# A nanobody against a ParB/Sulfiredoxin domain

The starting design was a nanobody with this sequence: DVQLVESGGGLVQPGGSLRLSCAASESIVSSYSMAWYRQGPGEQRELVAVIYKTGFADYADSVKGRFTISRDNAKNMVYLLMSNLRPEDTAVYYCNRLSSEPWGQGTQVTVSS

Its target was a ParB/Sulfiredoxin domain-containing protein from Rhodospirillales: MGIRLEERDLLDVAVEHGLKDYPFWAGAERRITDADIDRALAEERLIAPDDNRDPNTPMSAEEHAARVAWLVRHGDFRRMNLVFRNGRLCDGNHRFAACLYAGIERIRCVFMETDTVQAAAAA

Co-folded model of the target and the binder:
């Protein structure tokens, strides 16, 4: 497993990985919007990332927006990571959404790649 | 390079008001979340107010209800209206894109009893 850590321009890394909009989470009824995040901030509906939530119960779009809003208000954008595995964002979807909402210029990225055998089999 | 120039600071009595201005050299105010920070003597720079690119404004607890951030996208201007000023608000105030560098010279606000 190869691991590479880089600080990247958000817009560049988003374009390179096809991330042009808020993530669509499986089990959510719809994609979140700026208005959903604004509302969560205004209503103080914030869900911390370490919330002990049942992982088998899907979060609603509004609950996802509440988690993004928590990151927007309380997150340290300079210390956030986006984690990519084989070119796909595998961890940090809420962090990416928070960065996109806030217009953050630069973000720390972790790039992970599989073994050459797996890559050759996919070719 | 984007340049941000703060102005409007000064000496004011407690309970007074000031409006700070931030002029951007490029059309960035509508594309980024813009923020005001402040740094008192010997203190760390702290976030005071942010206006997200959506237009939603948020504030540090210490200034909520007293300060108002706003922007004028057409003029590339960001403002901070400070009301009911206290000696604790004495600081150099800086404008920037949220979580960005570098910093401008700032504008000094002094609230003297």
């Amino acid at each position: 497993m190869g691991i590479r850590l880089e600080e990247r321009d958000l817009l560049d890394v988003a374009v390179e990985h096809g991330l042009k909009d808020y993530p669509f989470w499986a089990g959510a009824e719809r994609r979140i919007t700026d208005a959903d995040i604004d509302r969560a901030l205004a209503e103080e509906r914030l869900i911390a990332p370490d919330d002990n939530r049942d992982p088998n119960t899907p979060m609603s779009a509004e609950e996802h927006a509440a988690r993004v809003a928590w990151l927007v208000r309380h997150g340290d954008f300079r210390r956030m990571n986006l984690v990519f595995r084989n070119g796909r964002l595998c961890d940090g979807n809420h962090r990416f959404a928070a960065c996109l909402y806030a217009g953050i210029e630069r973000i720390r990225c972790v790039f992970m790649e599989t073994d050459t055998v797996q890559a050759a089999a996919a070719a | 390079d984007v340049q941000l120039v703060e102005s409007g600071g000064g000496l004011v009595q407690p309970g007074g008001s000031l409006r700070l201005s931030c002029a951007a050299s490029e059309s960035i105010v509508s594309s980024y979340s813009m923020a005001w920070y402040r740094q008192g003597p010997g203190e760390q720079r702290e976030l005071v107010a942010v206006i997200y690119k959506t237009g939603f404004a948020d504030y540090a607890d210490s200034v909520k209800g007293r300060f108002t951030i706003s922007r004028d996208n057409a003029k590339n201007m960001v403002y901070l209206l400070m009301s009911n000023l206290r000696p604790e608000d004495t600081a150099v105030y800086y404008c920037n894109r949220l979580s960005s560098e570098p910093w401008g010279q700032g504008t000094q606000v002094t609230v003297s009893s």

Numbering runs sequentially along each chain, without an antibody scheme. The structures and outcomes here were all predicted, with no affinity measurements behind them.

The nanobody sat with CDR2 across the target's helices, Y52 and F56 covering a largely nonpolar patch and D58 pairing with target R73. From CDR1, S33 held the backbone of target A102. In CDR3, L98 and S99 rested against target I104 and F77, while R97 and E101 formed salt bridges with target E105 and R78.

Each mutant was made from, and compared with, the best design so far, which we'll call the parent.

## The helical face and the CDR3 rim

We begin with F56R, which made the modelled interaction much weaker. F56 had lain against target L41 and A42, and with arginine there the binder could not be placed reliably. A charged group probably suited that nonpolar surface poorly.

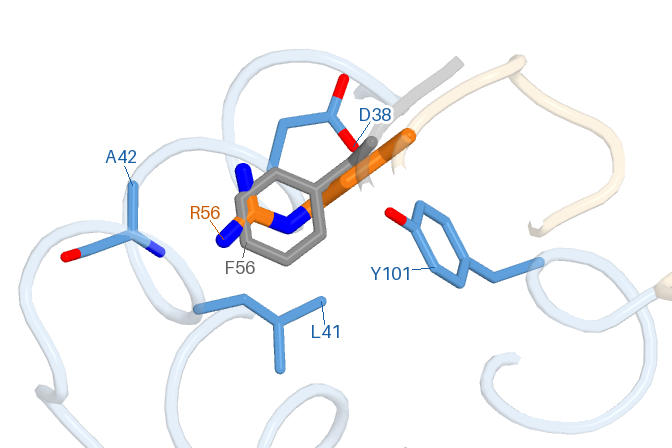
F56R near target D38, L41, A42 and Y101, with the old side chain gray, the new one orange and target residues blue. Each close-up shows one of several predicted models, with close polar atoms joined by dashes; the text goes by what most predictions agree on, which may be fewer bonds.

D58L was inferior by the score. Leucine could not replace the aspartate's salt bridge to target R73, and the binding position became uncertain, suggesting that the charge pair helped to locate CDR2.

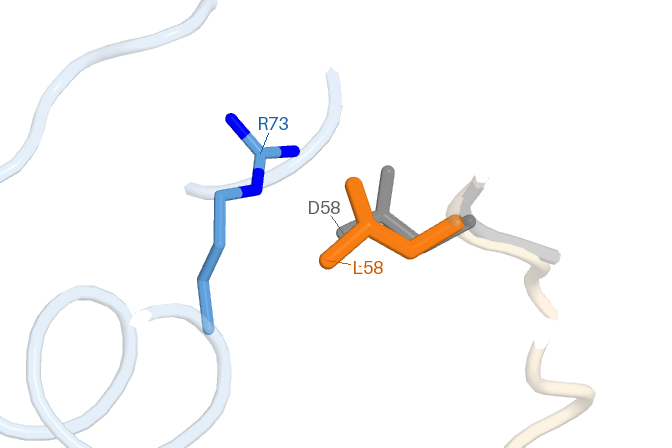
D58L laid onto the parent's pose, beside target R73.

With S100A, the modelled interaction was essentially unchanged. Serine and alanine both only grazed target R78, so the hydroxyl apparently contributed little. The parent kept its serine.

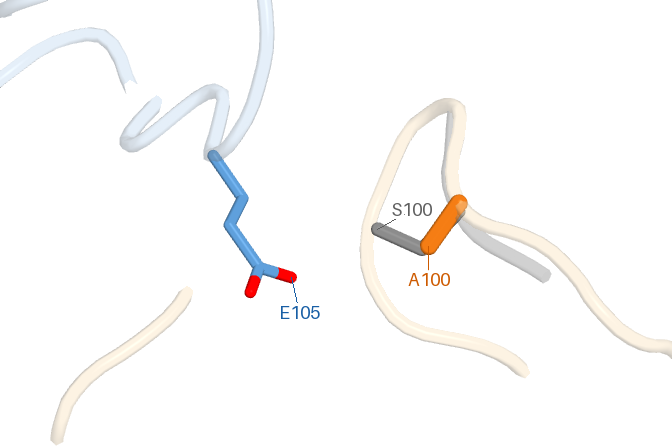
S100A, shown with target E105.

F56M weakened the modelled interaction, though less than arginine had. No dependable pose emerged to show whether methionine reached target L41 and A42. It preserved the nonpolar character, but a flexible chain may have covered them less well than a flat ring.

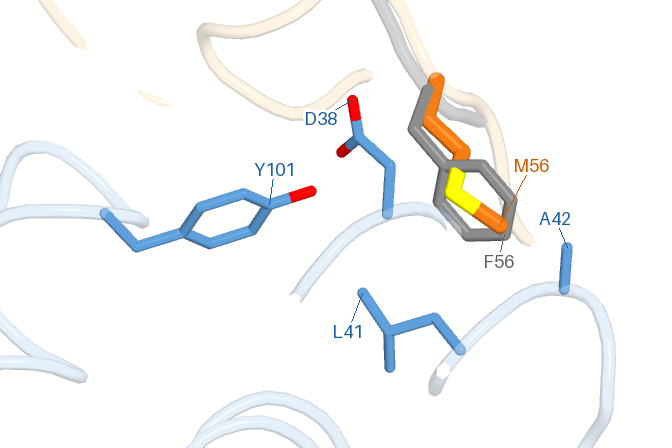
F56M among target D38, L41, A42 and Y101.

## Around target A102 and F77

The double mutant S33L/S100W was far inferior by the score. S33 had nestled against target A102 and hydrogen-bonded to its backbone, whereas S100 had hardly reached target R78. Both edits added bulk, but with the mutant's placement unresolved and neither edit tried alone, we cannot assign the blame.

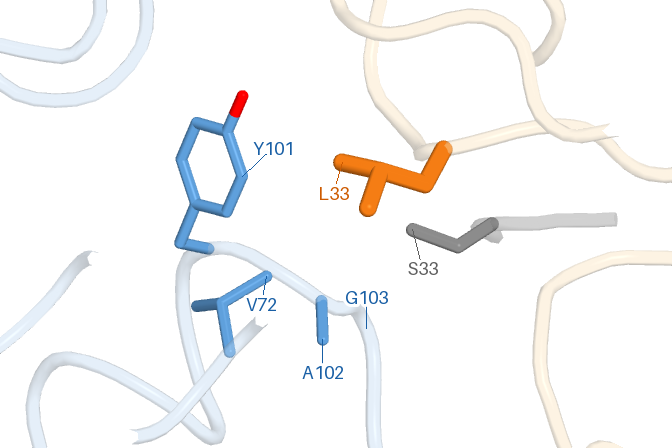
The S33L edit beside target V72, Y101, A102 and G103.

For S33A/Y52F, the modelled interaction got much weaker. Each edit removed a hydroxyl, one from the serine beside target A102, the other from the ring lying among target L41, V72, Y101 and A102. The binder found no convincing position, and either loss could have been responsible.

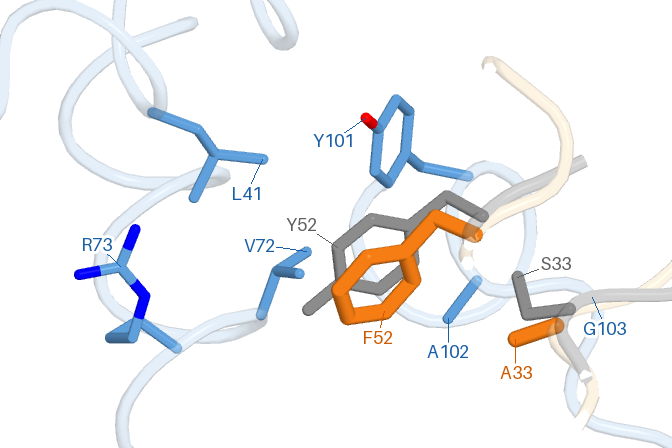
S33A/Y52F with target L41, V72, R73, Y101, A102 and G103.

Next came S99F, inferior to the parent by the score. Serine had rested against target F77, where a second aromatic ring might have stacked, but no trustworthy pose resulted. Perhaps there was too little room.

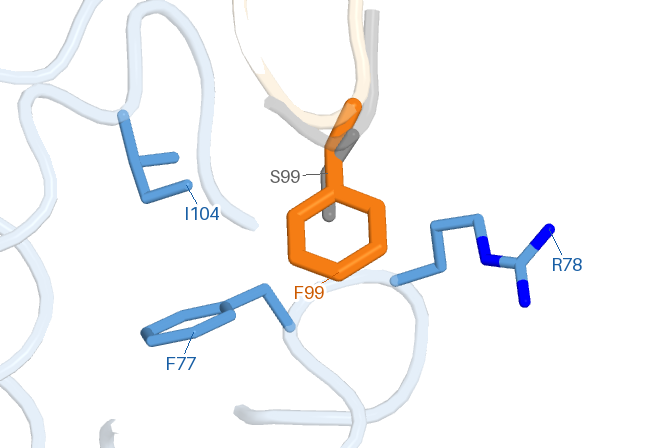
S99F near target F77, R78 and I104.

K53R made the modelled interaction stronger. Lysine had hydrogen-bonded to the backbone of target L100 and touched Y101 and G103. Arginine kept the L100 bond and the Y101 contact, and added a hydrogen bond to the Y101 backbone and a salt bridge with target D34. Its broad guanidinium group can engage several partners at once, which plausibly explained the gain. This mutant became the parent.

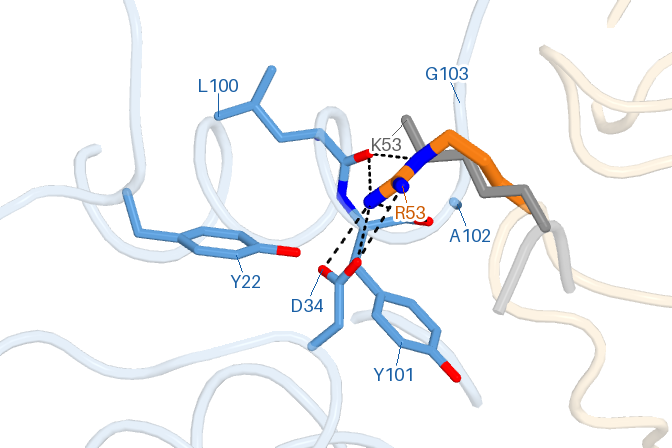
K53R among target Y22, D34, L100, Y101, A102 and G103.

S33Y proved far superior by the score. Where serine had engaged only target A102, tyrosine lay against F77, A102 and I104, and its backbone bonded to those of A102 and G103. Binder R53 exchanged its hydrogen bond to target Y101 for a backbone bond to A102 and now touched G103. Binder L98 reached target R78, while T54 lost its hydrogen bond to target D38. Both nonpolar coverage and fuller backbone pairing may have helped. The edit was carried forward alongside K53R.

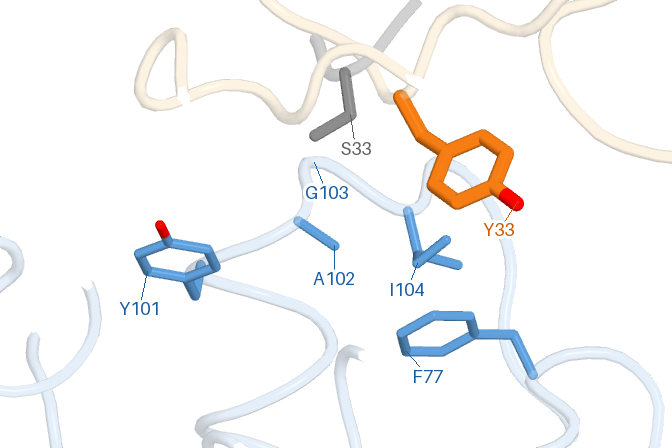
S33Y beside target F77, Y101, A102, G103 and I104.

## Target V72 and the stretch from Y101 to E105

Y52V greatly weakened the modelled interaction. In this parent, Y52 sat against target V72, Y101 and A102. The mutant had no well-defined placement, and a short, branched valine probably could not span that surface.

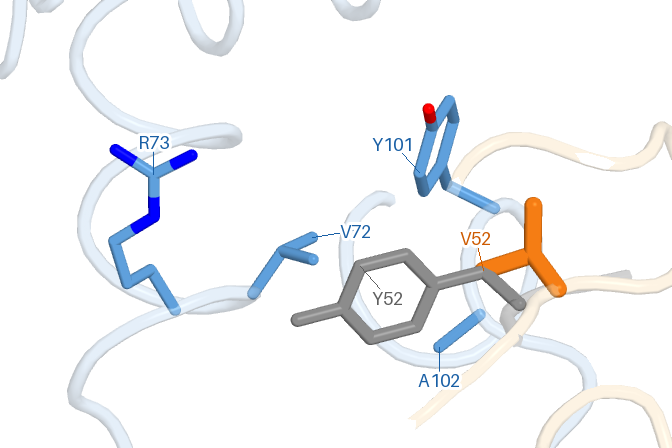
Y52V laid onto the parent's pose, with target V72, R73, Y101 and A102.

By the score, Y32T was far inferior. The tyrosine had leaned on target E105, and threonine left the binding geometry in doubt. Either the missing ring or threonine's branching close to the backbone could have disturbed CDR1.

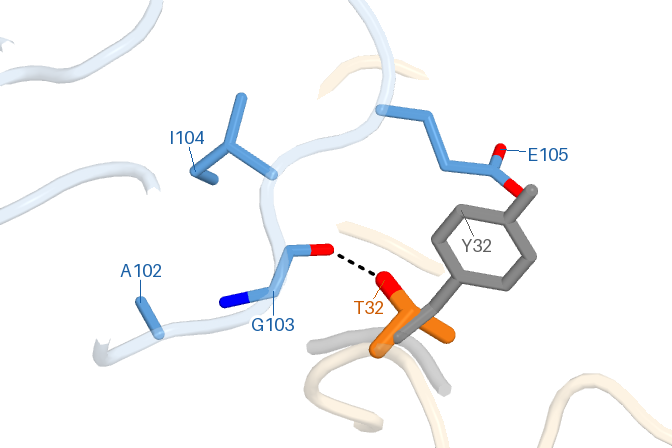
Y32T near target A102, G103, I104 and E105.

Y52F/S99G gave a much weaker modelled interaction. Y52 had contacted target V72, Y101 and A102, and S99 had by now settled against target R78; the mutant's contacts could not be established. Both pairs containing Y52F had fared badly, which cast suspicion on losing that hydroxyl without isolating it.

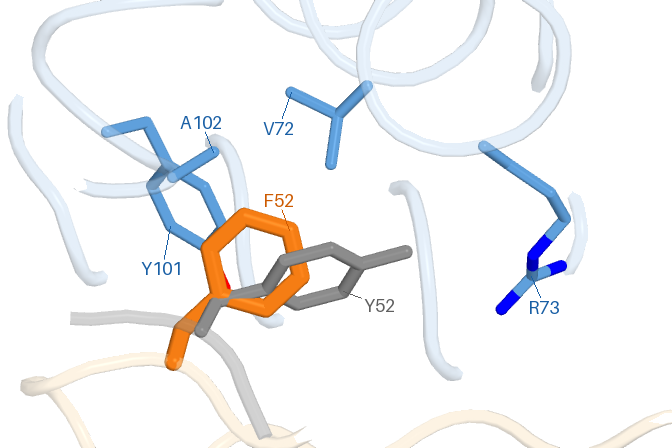
The Y52F edit laid onto the parent's pose, with target V72, R73, Y101 and A102.

Y33G/R97L came out superior by the score. Glycine gave up the ring's contacts with target F77, A102 and I104 but kept the backbone bonds to A102 and G103. Leucine replaced the salt bridge to target E105 with simple packing, and binder L98 let go of target R78. These losses do not explain the gain, and neither edit can be credited alone. They do suggest that backbone pairing at position 33 could hold without the ring. Both edits passed into the parent.

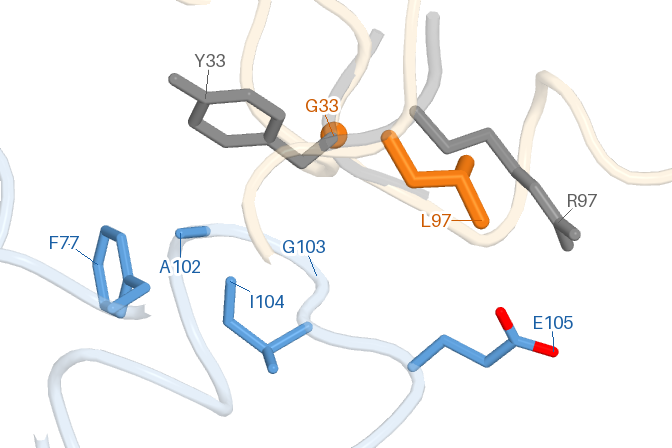
Y33G/R97L with target F77, A102, G103, I104 and E105.

## CDR2 and the helix bearing target D34

With R53S, the modelled interaction got weaker. Arginine had tied together target Y22, D34 and the stretch from L100 to G103. The mutant adopted a different pose, in which serine hydrogen-bonded to target D91. It was presumably too short to maintain the old network, and it had no charge to offer D34.

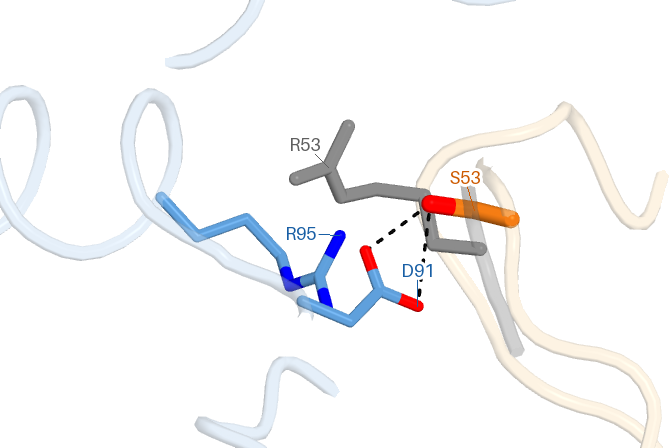
R53S, with the parent laid onto the new pose, near target D91 and R95.

The pair F56G/L97R was far inferior by the score. Glycine made no lasting contact where the ring had covered target D38, L41 and A42, and binder R53 lost its hold on target Y22 and Y101. Meanwhile, R97 regained its salt bridge with target E105, to which binder S100 also hydrogen-bonded. The earlier edits at 56 make the missing ring a likely cause, though the return to R97 may have contributed.

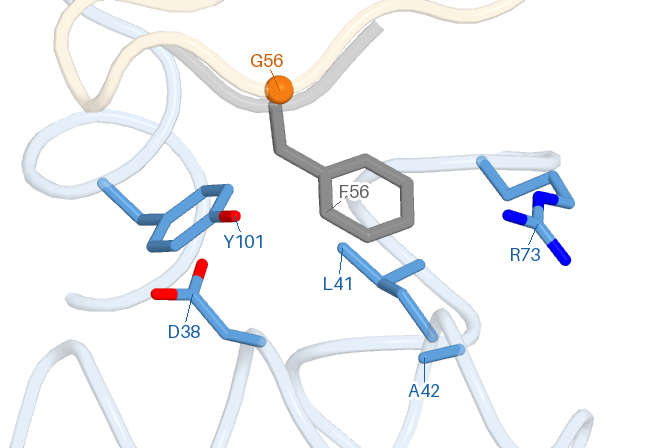
The F56G edit with target D38, L41, A42, R73 and Y101.

T54W left the modelled interaction much weaker. Threonine had fitted against target D34 and Y101, hydrogen-bonding to the latter. Tryptophan touched both and bonded to D34 instead, but neighbouring binder R53 lost its D34 salt bridge, its Y22 hydrogen bond and its Y101 contact. The large indole seems to have been accommodated at the arginine's expense.

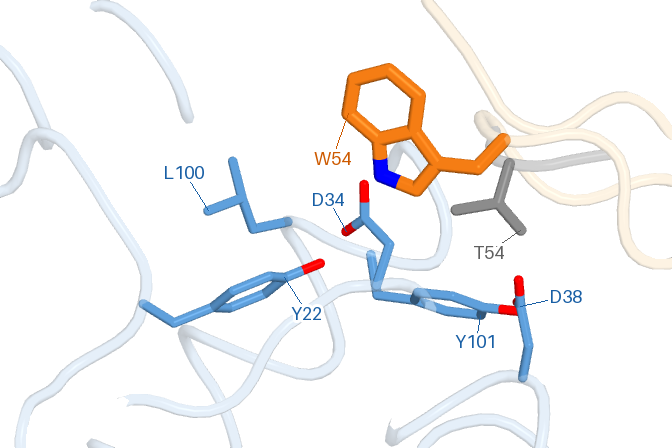
T54W among target Y22, D34, D38, L100 and Y101.

## CDR1 beside target E105

Y32N was about level with the parent by the score. Asparagine only brushed target A102 through E105, where tyrosine had rested against E105, and binder L97 also lost its E105 contact. The ring thus appeared dispensable, so threonine's trouble may have been its shape. The edit was not kept.

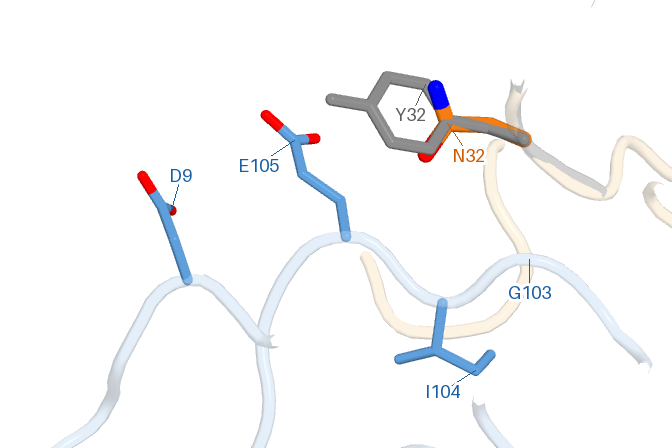
Y32N near target D9, G103, I104 and E105.

## The interface as a whole

The best design carried S33G/K53R/R97L relative to the start. It was far superior to that design by the score, and its interface was predicted with confidence.

Its sequence was: DVQLVESGGGLVQPGGSLRLSCAASESIVSSYGMAWYRQGPGEQRELVAVIYRTGFADYADSVKGRFTISRDNAKNMVYLLMSNLRPEDTAVYYCNLLSSEPWGQGTQVTVSS

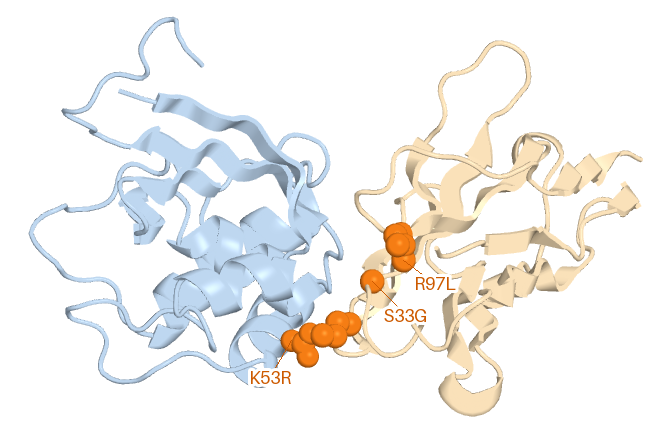
The final complex, with the target pale blue, the binder pale orange and side chains that differ from the start as orange spheres.

So what did this target want from a binder? In CDR2, the predictions favored aromatic rings against the helices: Y52 over target V72, Y101 and A102, and F56 over target L41 and A42. They favored arginine at 53, linking target D34 and Y22 to the L100 backbone, with a compact, polar T54 beside it and an acidic D58 facing target R73.

In CDR1, they favored backbone pairing from position 33 to target A102 and G103, which both tyrosine and glycine supported, the latter tried only in designs descended from the pairing with L97. In CDR3, L97 lay against target E105, while L98 and a small S99 covered F77 and I104, with S99 also bonding to the R106 backbone. Binder positions 32 and 100 tolerated asparagine and alanine, respectively.

The predictions argued against removing the rings at binder positions 52 and 56, losing the charges at 53 and 58, adding bulk at 54 or 99, and placing threonine at 32.